The starting design is a 67-residue minibinder that sits with its second and third helices against a bacterial acylphosphatase. Nothing here has been measured: the structures and the effects of all changes are computed predictions.

Target sequence: MSAAEVRLTAWVHGRVQGVGFRWWTRCRALELGLTGYAANQADGRVLVVAQGSRESGEQLLRLLQGGATPGRVDKVVADWSEASQRIAGFSER

Starting design: SELEERIEKQAKVVREKAKKYKKEGLTISKGALKLFAEMKEDNGDDYEGVEAYMDYYMDVFDKEMQQ

The two are predicted to dock like this:
């Protein structure tokens, strides 16, 4: 079992709900081998939680900010922590 | 209405693409990425109008790919 997984917690601001952003994010995360979820927030943000290698989490964060997402990402506020609980798969919430 | 007809016409296109991608053996993930790219290309200047309903189109796509 890998003992050194990290958790990325990313709050994504912009026009990111209703536009396929969670689906796009899930697809990129699955290709990177990340587990977690993307969840619409009542205030219009999307919360992205991703667990896996540091390298994969960093790549996902770059992709979220890189201009290729559906909609429009205005800002991403990211936090890194130790993965304390396993998550199966990557879901939309 | 004209808007509703346009949305359902696009949903039909999405369903047909999903059927095609299934025949090609694409996974849902690879199919979804191909769908995003093709819809942007197919709709050109009108892409923002299509994007506004993308969650609906992705639901249509996902259901068809899982059949």
């Amino acid at each position: 079992m890998s003992a050194a997984e990290v958790r990325l917690t990313a709050w994504v601001h912009g026009r990111v709900q209703g536009v396929g952003f969670r689906w796009w994010t899930r697809c990129r995360a699955l290709e990177l081998g990340l587990t977690g979820y993307a969840a619409n927030q009542a205030d219009g943000r999307v919360l992205v939680v991703a667990q896996g290698s540091r390298e994969s989490g960093e790549q996902l964060l770059r992709l979220l900010q890189g201009g290729a997402t559906p909609g429009r990402v205005d800002k991403v506020v990211a936090d890194w922590s130790e993965a304390s609980q396993r998550i199966a798969g990557f879901s939309e919430r | 209405s004209e808007l509703e007809e346009r949305i359902e016409k696009q949903a039909k296109v999405v369903r047909e693409k999903a059927k095609k991608y299934k025949k090609e053996g694409l996974t849902i993930s690879k199919g979804a990425l191909k769908l995003f790219a093709e819809m942007k290309e197919d709709n050109g200047d009108d892409y923002e109008g299509v994007e506004a309903y993308m969650d609906y189109y992705m639901d249509v796509f996902d259901k068809e790919m899982q059949q």

On the binder's second helix, I28, S29 and L33 rest on target helix residues W23, C27 and R28 respectively, while binder F36 lies against target W24 and P70. The third helix meets the target loop running from G18 to G20. There, binder E51 pairs with target R15 and reaches V19 and the G71 backbone, binder M54 covers target V19 and G20, and binder D55 engages the loop backbone and target R22. Further along, binder M58 and D62 lean on target W23.

Trial 1 changes the binder from S to L at position 29 and from D to Y at position 55. The serine touches target C27; the aspartate hydrogen-bonds to the backbone of target G18 and G20 and forms a salt bridge with R22. Introducing the pair lowers predicted affinity, and both are dropped. The variant cannot be placed reliably on the target. A bulky, uncharged ring may suit the loop poorly, but either change could be responsible.

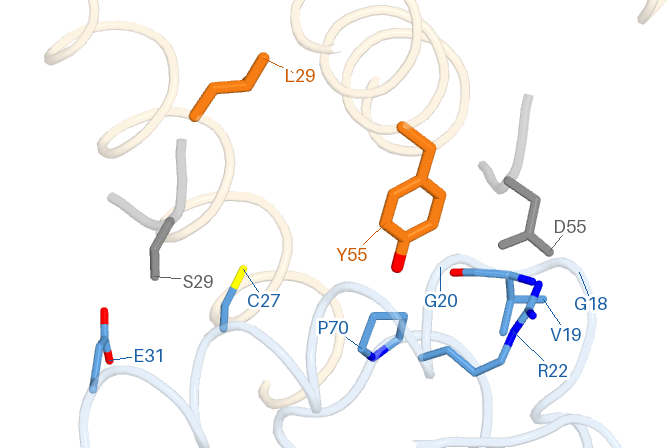
S to L at position 29 and D to Y at position 55, overlaid on the earlier pose near target G18, R22 and C27, with old side chains gray, new ones orange and target residues blue. Here and below, any dashes link polar atoms that lie close in one sampled model; only those that persist from model to model count as bonds in the text.

Trial 2 makes M to Q at position 54 and D to L at position 55, replacing neighbors that together cover target G18 to G20 and R22. As far as predicted binding goes, the combination is detrimental and is not kept. No dependable binding mode emerges. Putting a polar group at a nonpolar contact and a hydrocarbon at a polar one plausibly mismatches both sites.

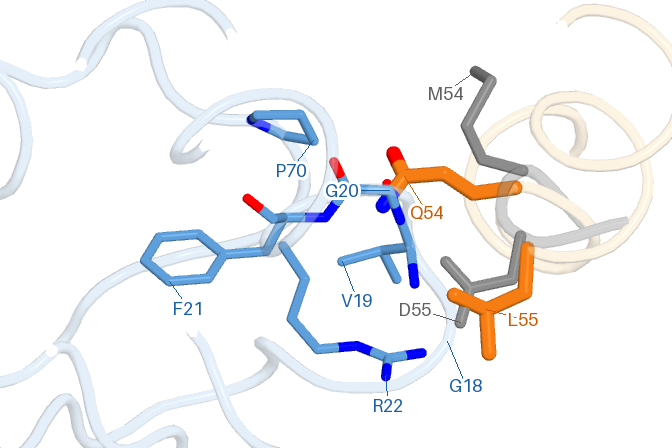
M to Q at position 54 and D to L at position 55, overlaid on the earlier pose beside target G18 to R22.

Trial 3 combines L to A at position 33, where leucine lies against target R28, with D to K at position 55, opposite target R22. The binder bearing both is predicted to underperform the running best, which stays. Its placement is uncertain. Lysine would bring a positive charge toward the arginine, though that effect cannot be separated from the loss of leucine.

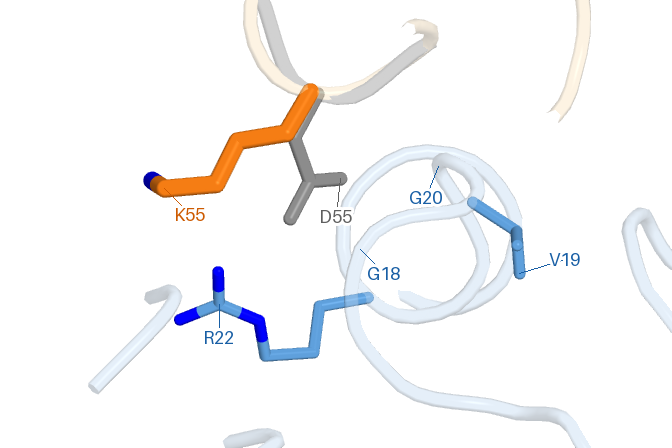
D to K at position 55, superimposed on the earlier pose with target G18, V19, G20 and R22.

Trial 4 changes Y to H at position 56, a third-helix site with no consistent target contact. Judged against the running best, this confers essentially no change in predicted binding, and tyrosine stays. Histidine makes no lasting contact either, which probably explains the indifference.

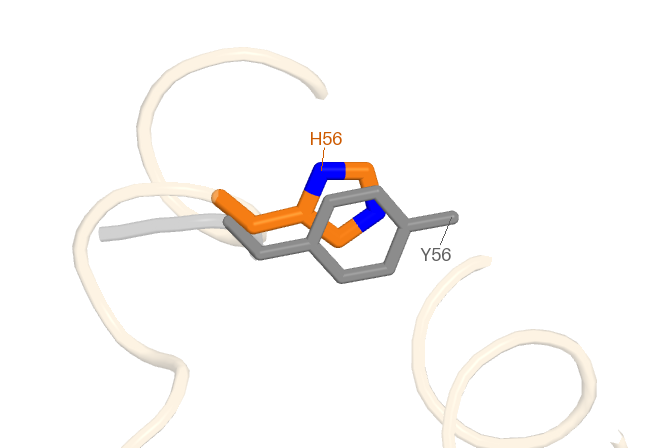
Y to H at position 56, with no target residue near enough to be drawn.

Trial 5 changes D to N at position 55, the residue that links the target's loop backbone and R22. In silico, this should lower affinity, so aspartate is retained. The model finds no convincing arrangement for the complex. Asparagine is almost the same size but lacks the charge and trades an acceptor oxygen for a donor group, suggesting that the arginine and the loop's backbone amides favor a carboxylate.

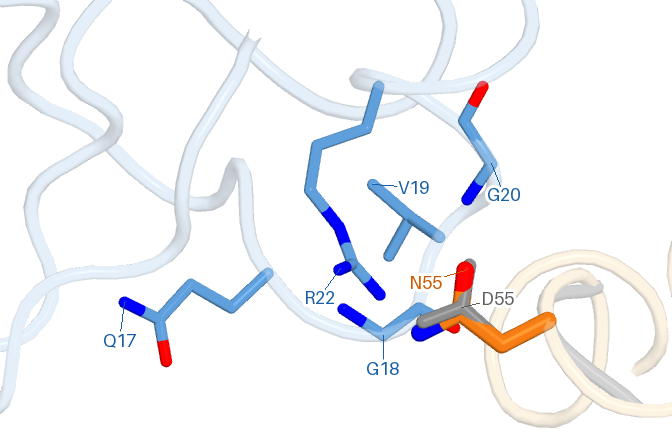
D to N at position 55, overlaid on the earlier pose near target Q17 to G20 and R22.

Trial 6 changes L to V at position 33, the second-helix contact with target R28. Under this change, the interface is expected to become stronger, and valine is carried forward. It still rests on target R28, so the contacts do not explain the gain.

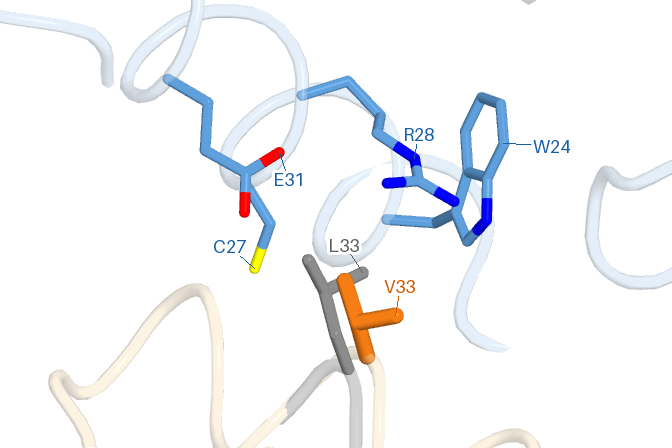
L to V at position 33, with target W24, C27, R28 and E31.

Trial 7 makes A to M at position 32 and V to I at position 60. The alanine only grazes target C27, and the valine has no regular partner on the target. Introducing both raises predicted affinity, and they join the running best. Methionine lies across target W23 and C27, while isoleucine remains out of steady contact. Elsewhere, binder D62 gains a salt bridge to target R26, and binder V33 leaves target R28. The added nonpolar coverage by methionine is a plausible cause, but neither change is tested alone.

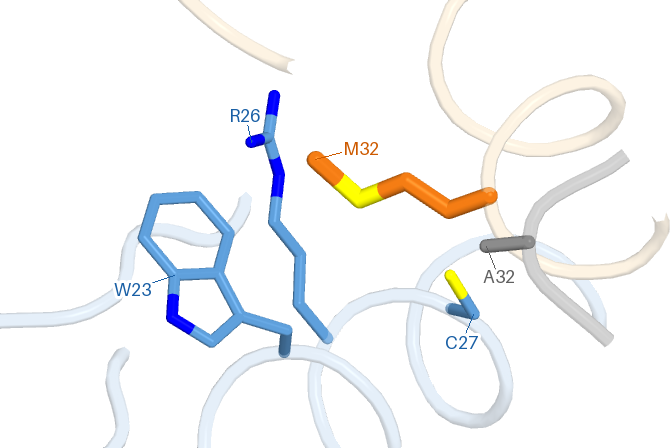
A to M at position 32, with target W23, R26 and C27.

Trial 8 changes F to L at position 36, where the ring sits against target G20, W24 and P70. As far as binding goes, the change is computed to be strongly detrimental, and phenylalanine stays. Leucine only brushes target W24 and P70, and binder M54 loses a backbone hydrogen bond to target G18. This patch seems to need the reach and broad face of an aromatic ring, beyond hydrophobicity alone.

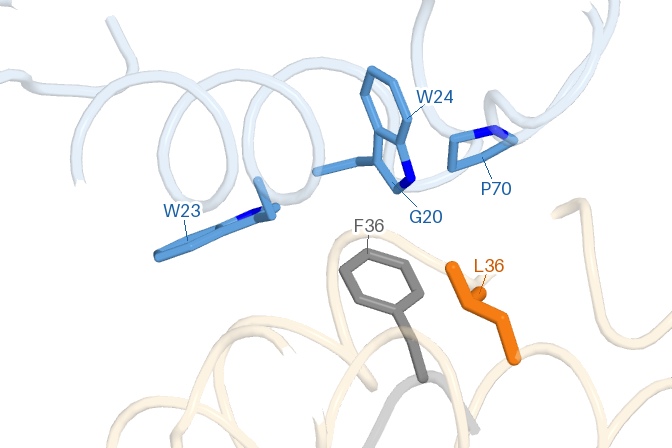
F to L at position 36, with target G20, W23, W24 and P70.

Trial 9 changes V to L at position 33, where valine now touches target C27. The binder bearing leucine is predicted to outperform the running best by a wide margin, and replaces it. Leucine spans target C27 and R28, and binder K30 gains a salt bridge to target E31. This reverses the preference in trial 6, and the only difference in background is binder M32 and I60. Those residues may shift how the helix seats, so that the longer side chain now fits better.

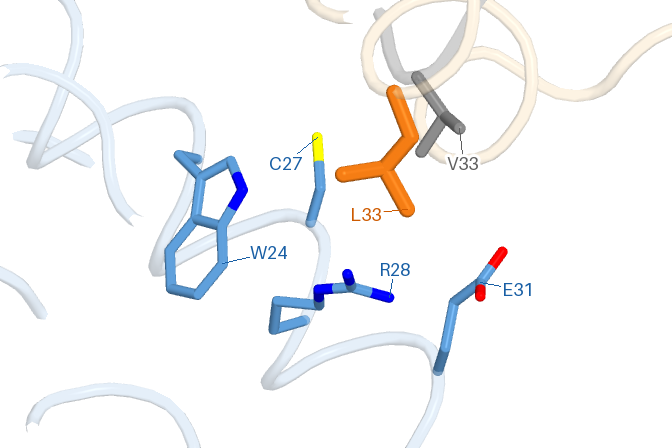
V to L at position 33, beside target W24, C27, R28 and E31.

Trial 10 changes D to T at position 62, a third-helix residue resting on target W23. Judged against the running best, this confers greatly diminished predicted binding and is set aside. The new contacts cannot be assigned with confidence. The aspartate's earlier pairing with target R26 hints that its charge matters, although that bridge is not a constant feature.

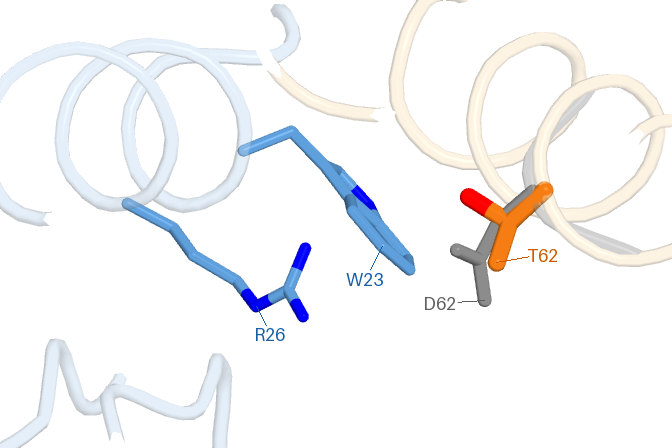
D to T at position 62, superimposed on the earlier pose near target W23 and R26.

Trial 11 changes L to A at position 33, where leucine covers target C27 and R28. In silico, this should lower affinity sharply, so leucine stays. Alanine scarcely reaches target R28. Binder S29 loses its packing against target C27, binder K30 loses its bridge to target E31, and binder D62 comes near the like-charged target E92. A methyl group is probably too small to keep this stretch of helix seated.

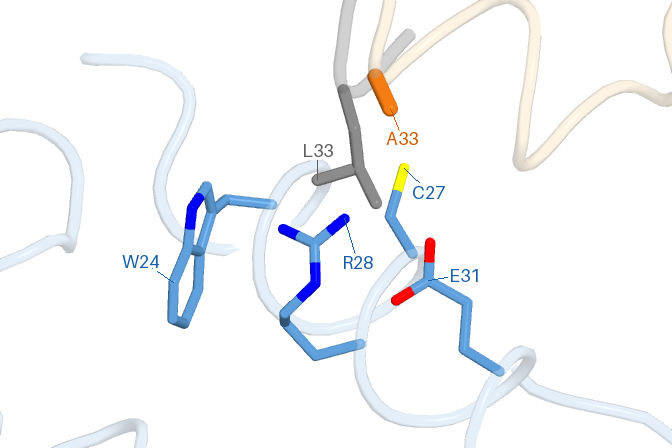
L to A at position 33, with target W24, C27, R28 and E31.

Trial 12 changes D to S at position 62, beside target W23. Under this change, the modelled interface becomes much weaker, and aspartate is kept. No trustworthy placement results. Serine and threonine fare alike, which points toward the missing carboxylate more than toward threonine's branched shape.

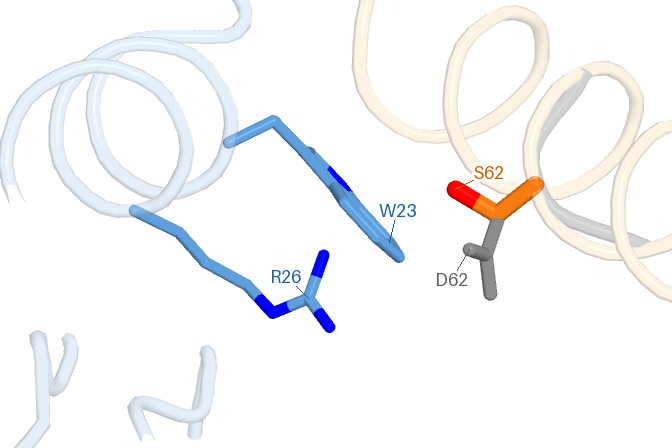
D to S at position 62, overlaid on the earlier pose with target W23 and R26.

Trial 13 makes L to M at position 33 and D to E at position 55. The leucine contacts target C27 and R28, and the aspartate holds target G18, G20 and R22. Introducing the pair greatly lowers predicted affinity, and neither is adopted. Methionine keeps both contacts and adds target W24. Glutamate retains the salt bridge and a hydrogen bond to target G18 and touches W23, but loses the bond to G20 and the backbone-to-backbone bond with G18. Binder S29 and K30 also lose their polar links to target E31, and binder D62 leaves target W23. The longer acid may push the binder out of register, though methionine could share the blame.

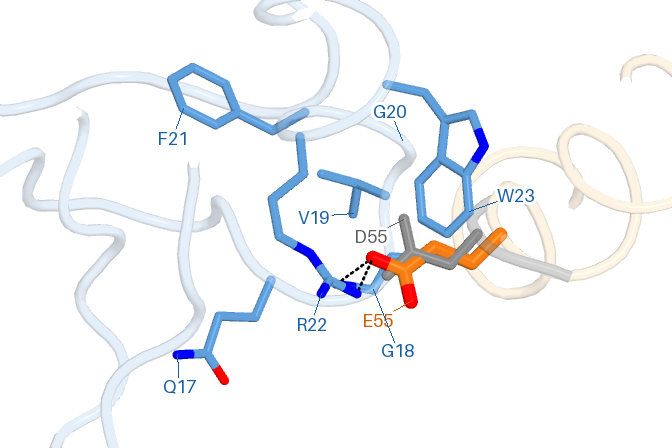
D to E at position 55, with target Q17 through W23.

Trial 14 changes D to V at position 55, again at the target's G18 to G20 loop and R22. As far as predicted binding goes, this is severely detrimental and is discarded. The variant has no well-defined position on the target. Valine's side chain can neither accept hydrogen bonds nor pair with arginine, which is the likely cost.

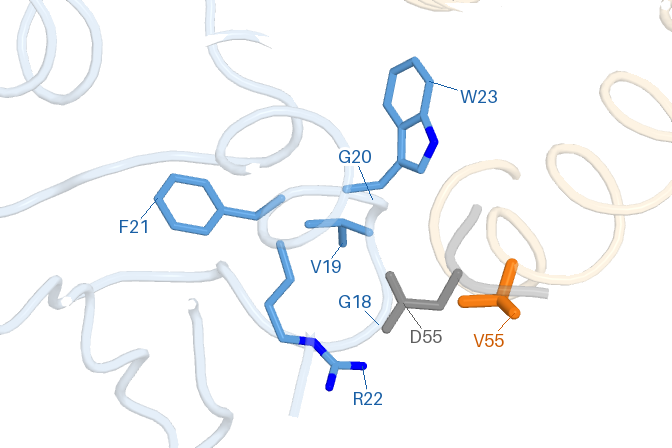
D to V at position 55, with target G18 through W23.

Trial 15 changes M to F at position 54, where methionine lies over target V19 and G20 and shares a backbone hydrogen bond with G18. The binder bearing phenylalanine is predicted to fall far short of the running best, so methionine stays. Its contacts are unresolved, but a rigid ring may crowd a loop that a flexible chain can follow closely.

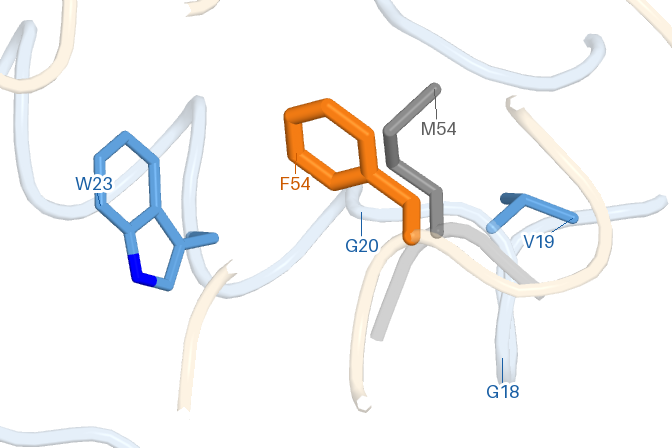
M to F at position 54, with target G18, V19, G20 and W23.

Trial 16 makes S to D at position 29 and G to D at position 49. The serine touches target C27 and E31 and hydrogen-bonds to the latter; the glycine, on the third helix, has no stable target contact. Judged against the running best, the pair confers diminished predicted binding and is not kept. Binder D29 stays against target C27 but exchanges E31 for a salt bridge with R26, while binder D49 finds no partner. Binder E51 picks up target P70, and binder D62 approaches the like charge of target E92. The new bridge may not repay the lost hydrogen bond and added repulsion, but the two changes are not separated.

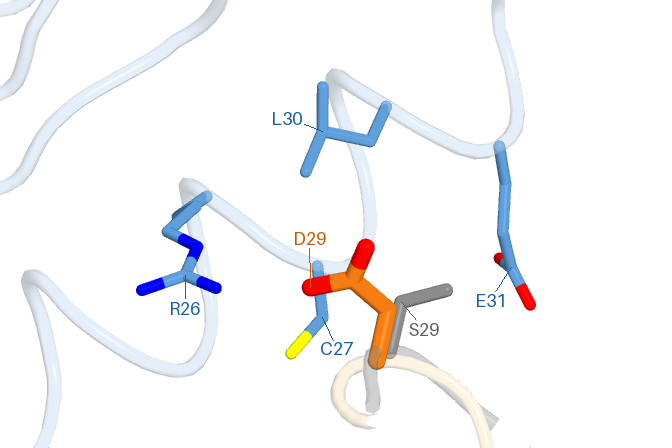
S to D at position 29, with target R26, C27, L30 and E31.

Trial 17 makes S to A at position 29 and K to A at position 30. Both residues engage target E31, by a hydrogen bond and a salt bridge respectively, and serine also touches target C27. In silico, the pair should lower affinity substantially, and the running best stands. The complex cannot be modelled with confidence. Removing both polar partners of target E31 is a reasonable explanation, with the share of each unknown.

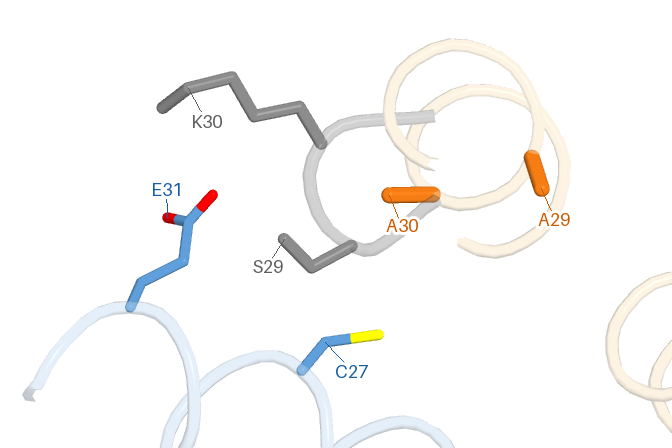
S to A at position 29 and K to A at position 30, overlaid on the earlier pose near target C27 and E31.

The best design overall is the one from trial 9: SELEERIEKQAKVVREKAKKYKKEGLTISKGMLKLFAEMKEDNGDDYEGVEAYMDYYMDIFDKEMQQ

It differs from the start by A to M at position 32 and V to I at position 60, with position 33 back at leucine. It is predicted to bind far better than the starting design, and its interface is modelled with confidence.

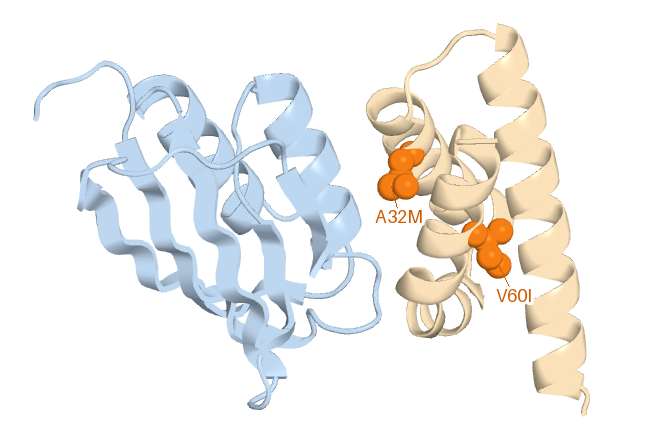
The whole final complex, with the target pale blue, the binder pale orange and the changed side chains, M32 and I60, as orange spheres.

The predictions favor a binder that holds both the target's G18 to G20 loop and the helix after it. At the loop, they favor aspartate at binder position 55, reaching the backbone and target R22 together. Asparagine and valine each do worse alone, as does every combination that replaces it, even with glutamate. Beside it, flexible methionine at position 54 is preferred to phenylalanine, whereas position 36 favors phenylalanine over leucine against target W24 and P70. Binder E51 and M58 also make contacts, but their importance is untested.

Along the target helix, the predictions favor methionine at binder position 32 over target W23 and C27, tested only together with isoleucine at 60. In that setting position 33 prefers leucine, a choice worth rechecking whenever its neighbors change. Around these nonpolar contacts, they favor serine and lysine at positions 29 and 30 facing target E31, and aspartate at position 62 near target W23 and R26. The changes to avoid are removing the acid at 55 or 62, placing a ring at 54, shrinking 33 or 36 in this design, and stripping target E31 of both its polar partners.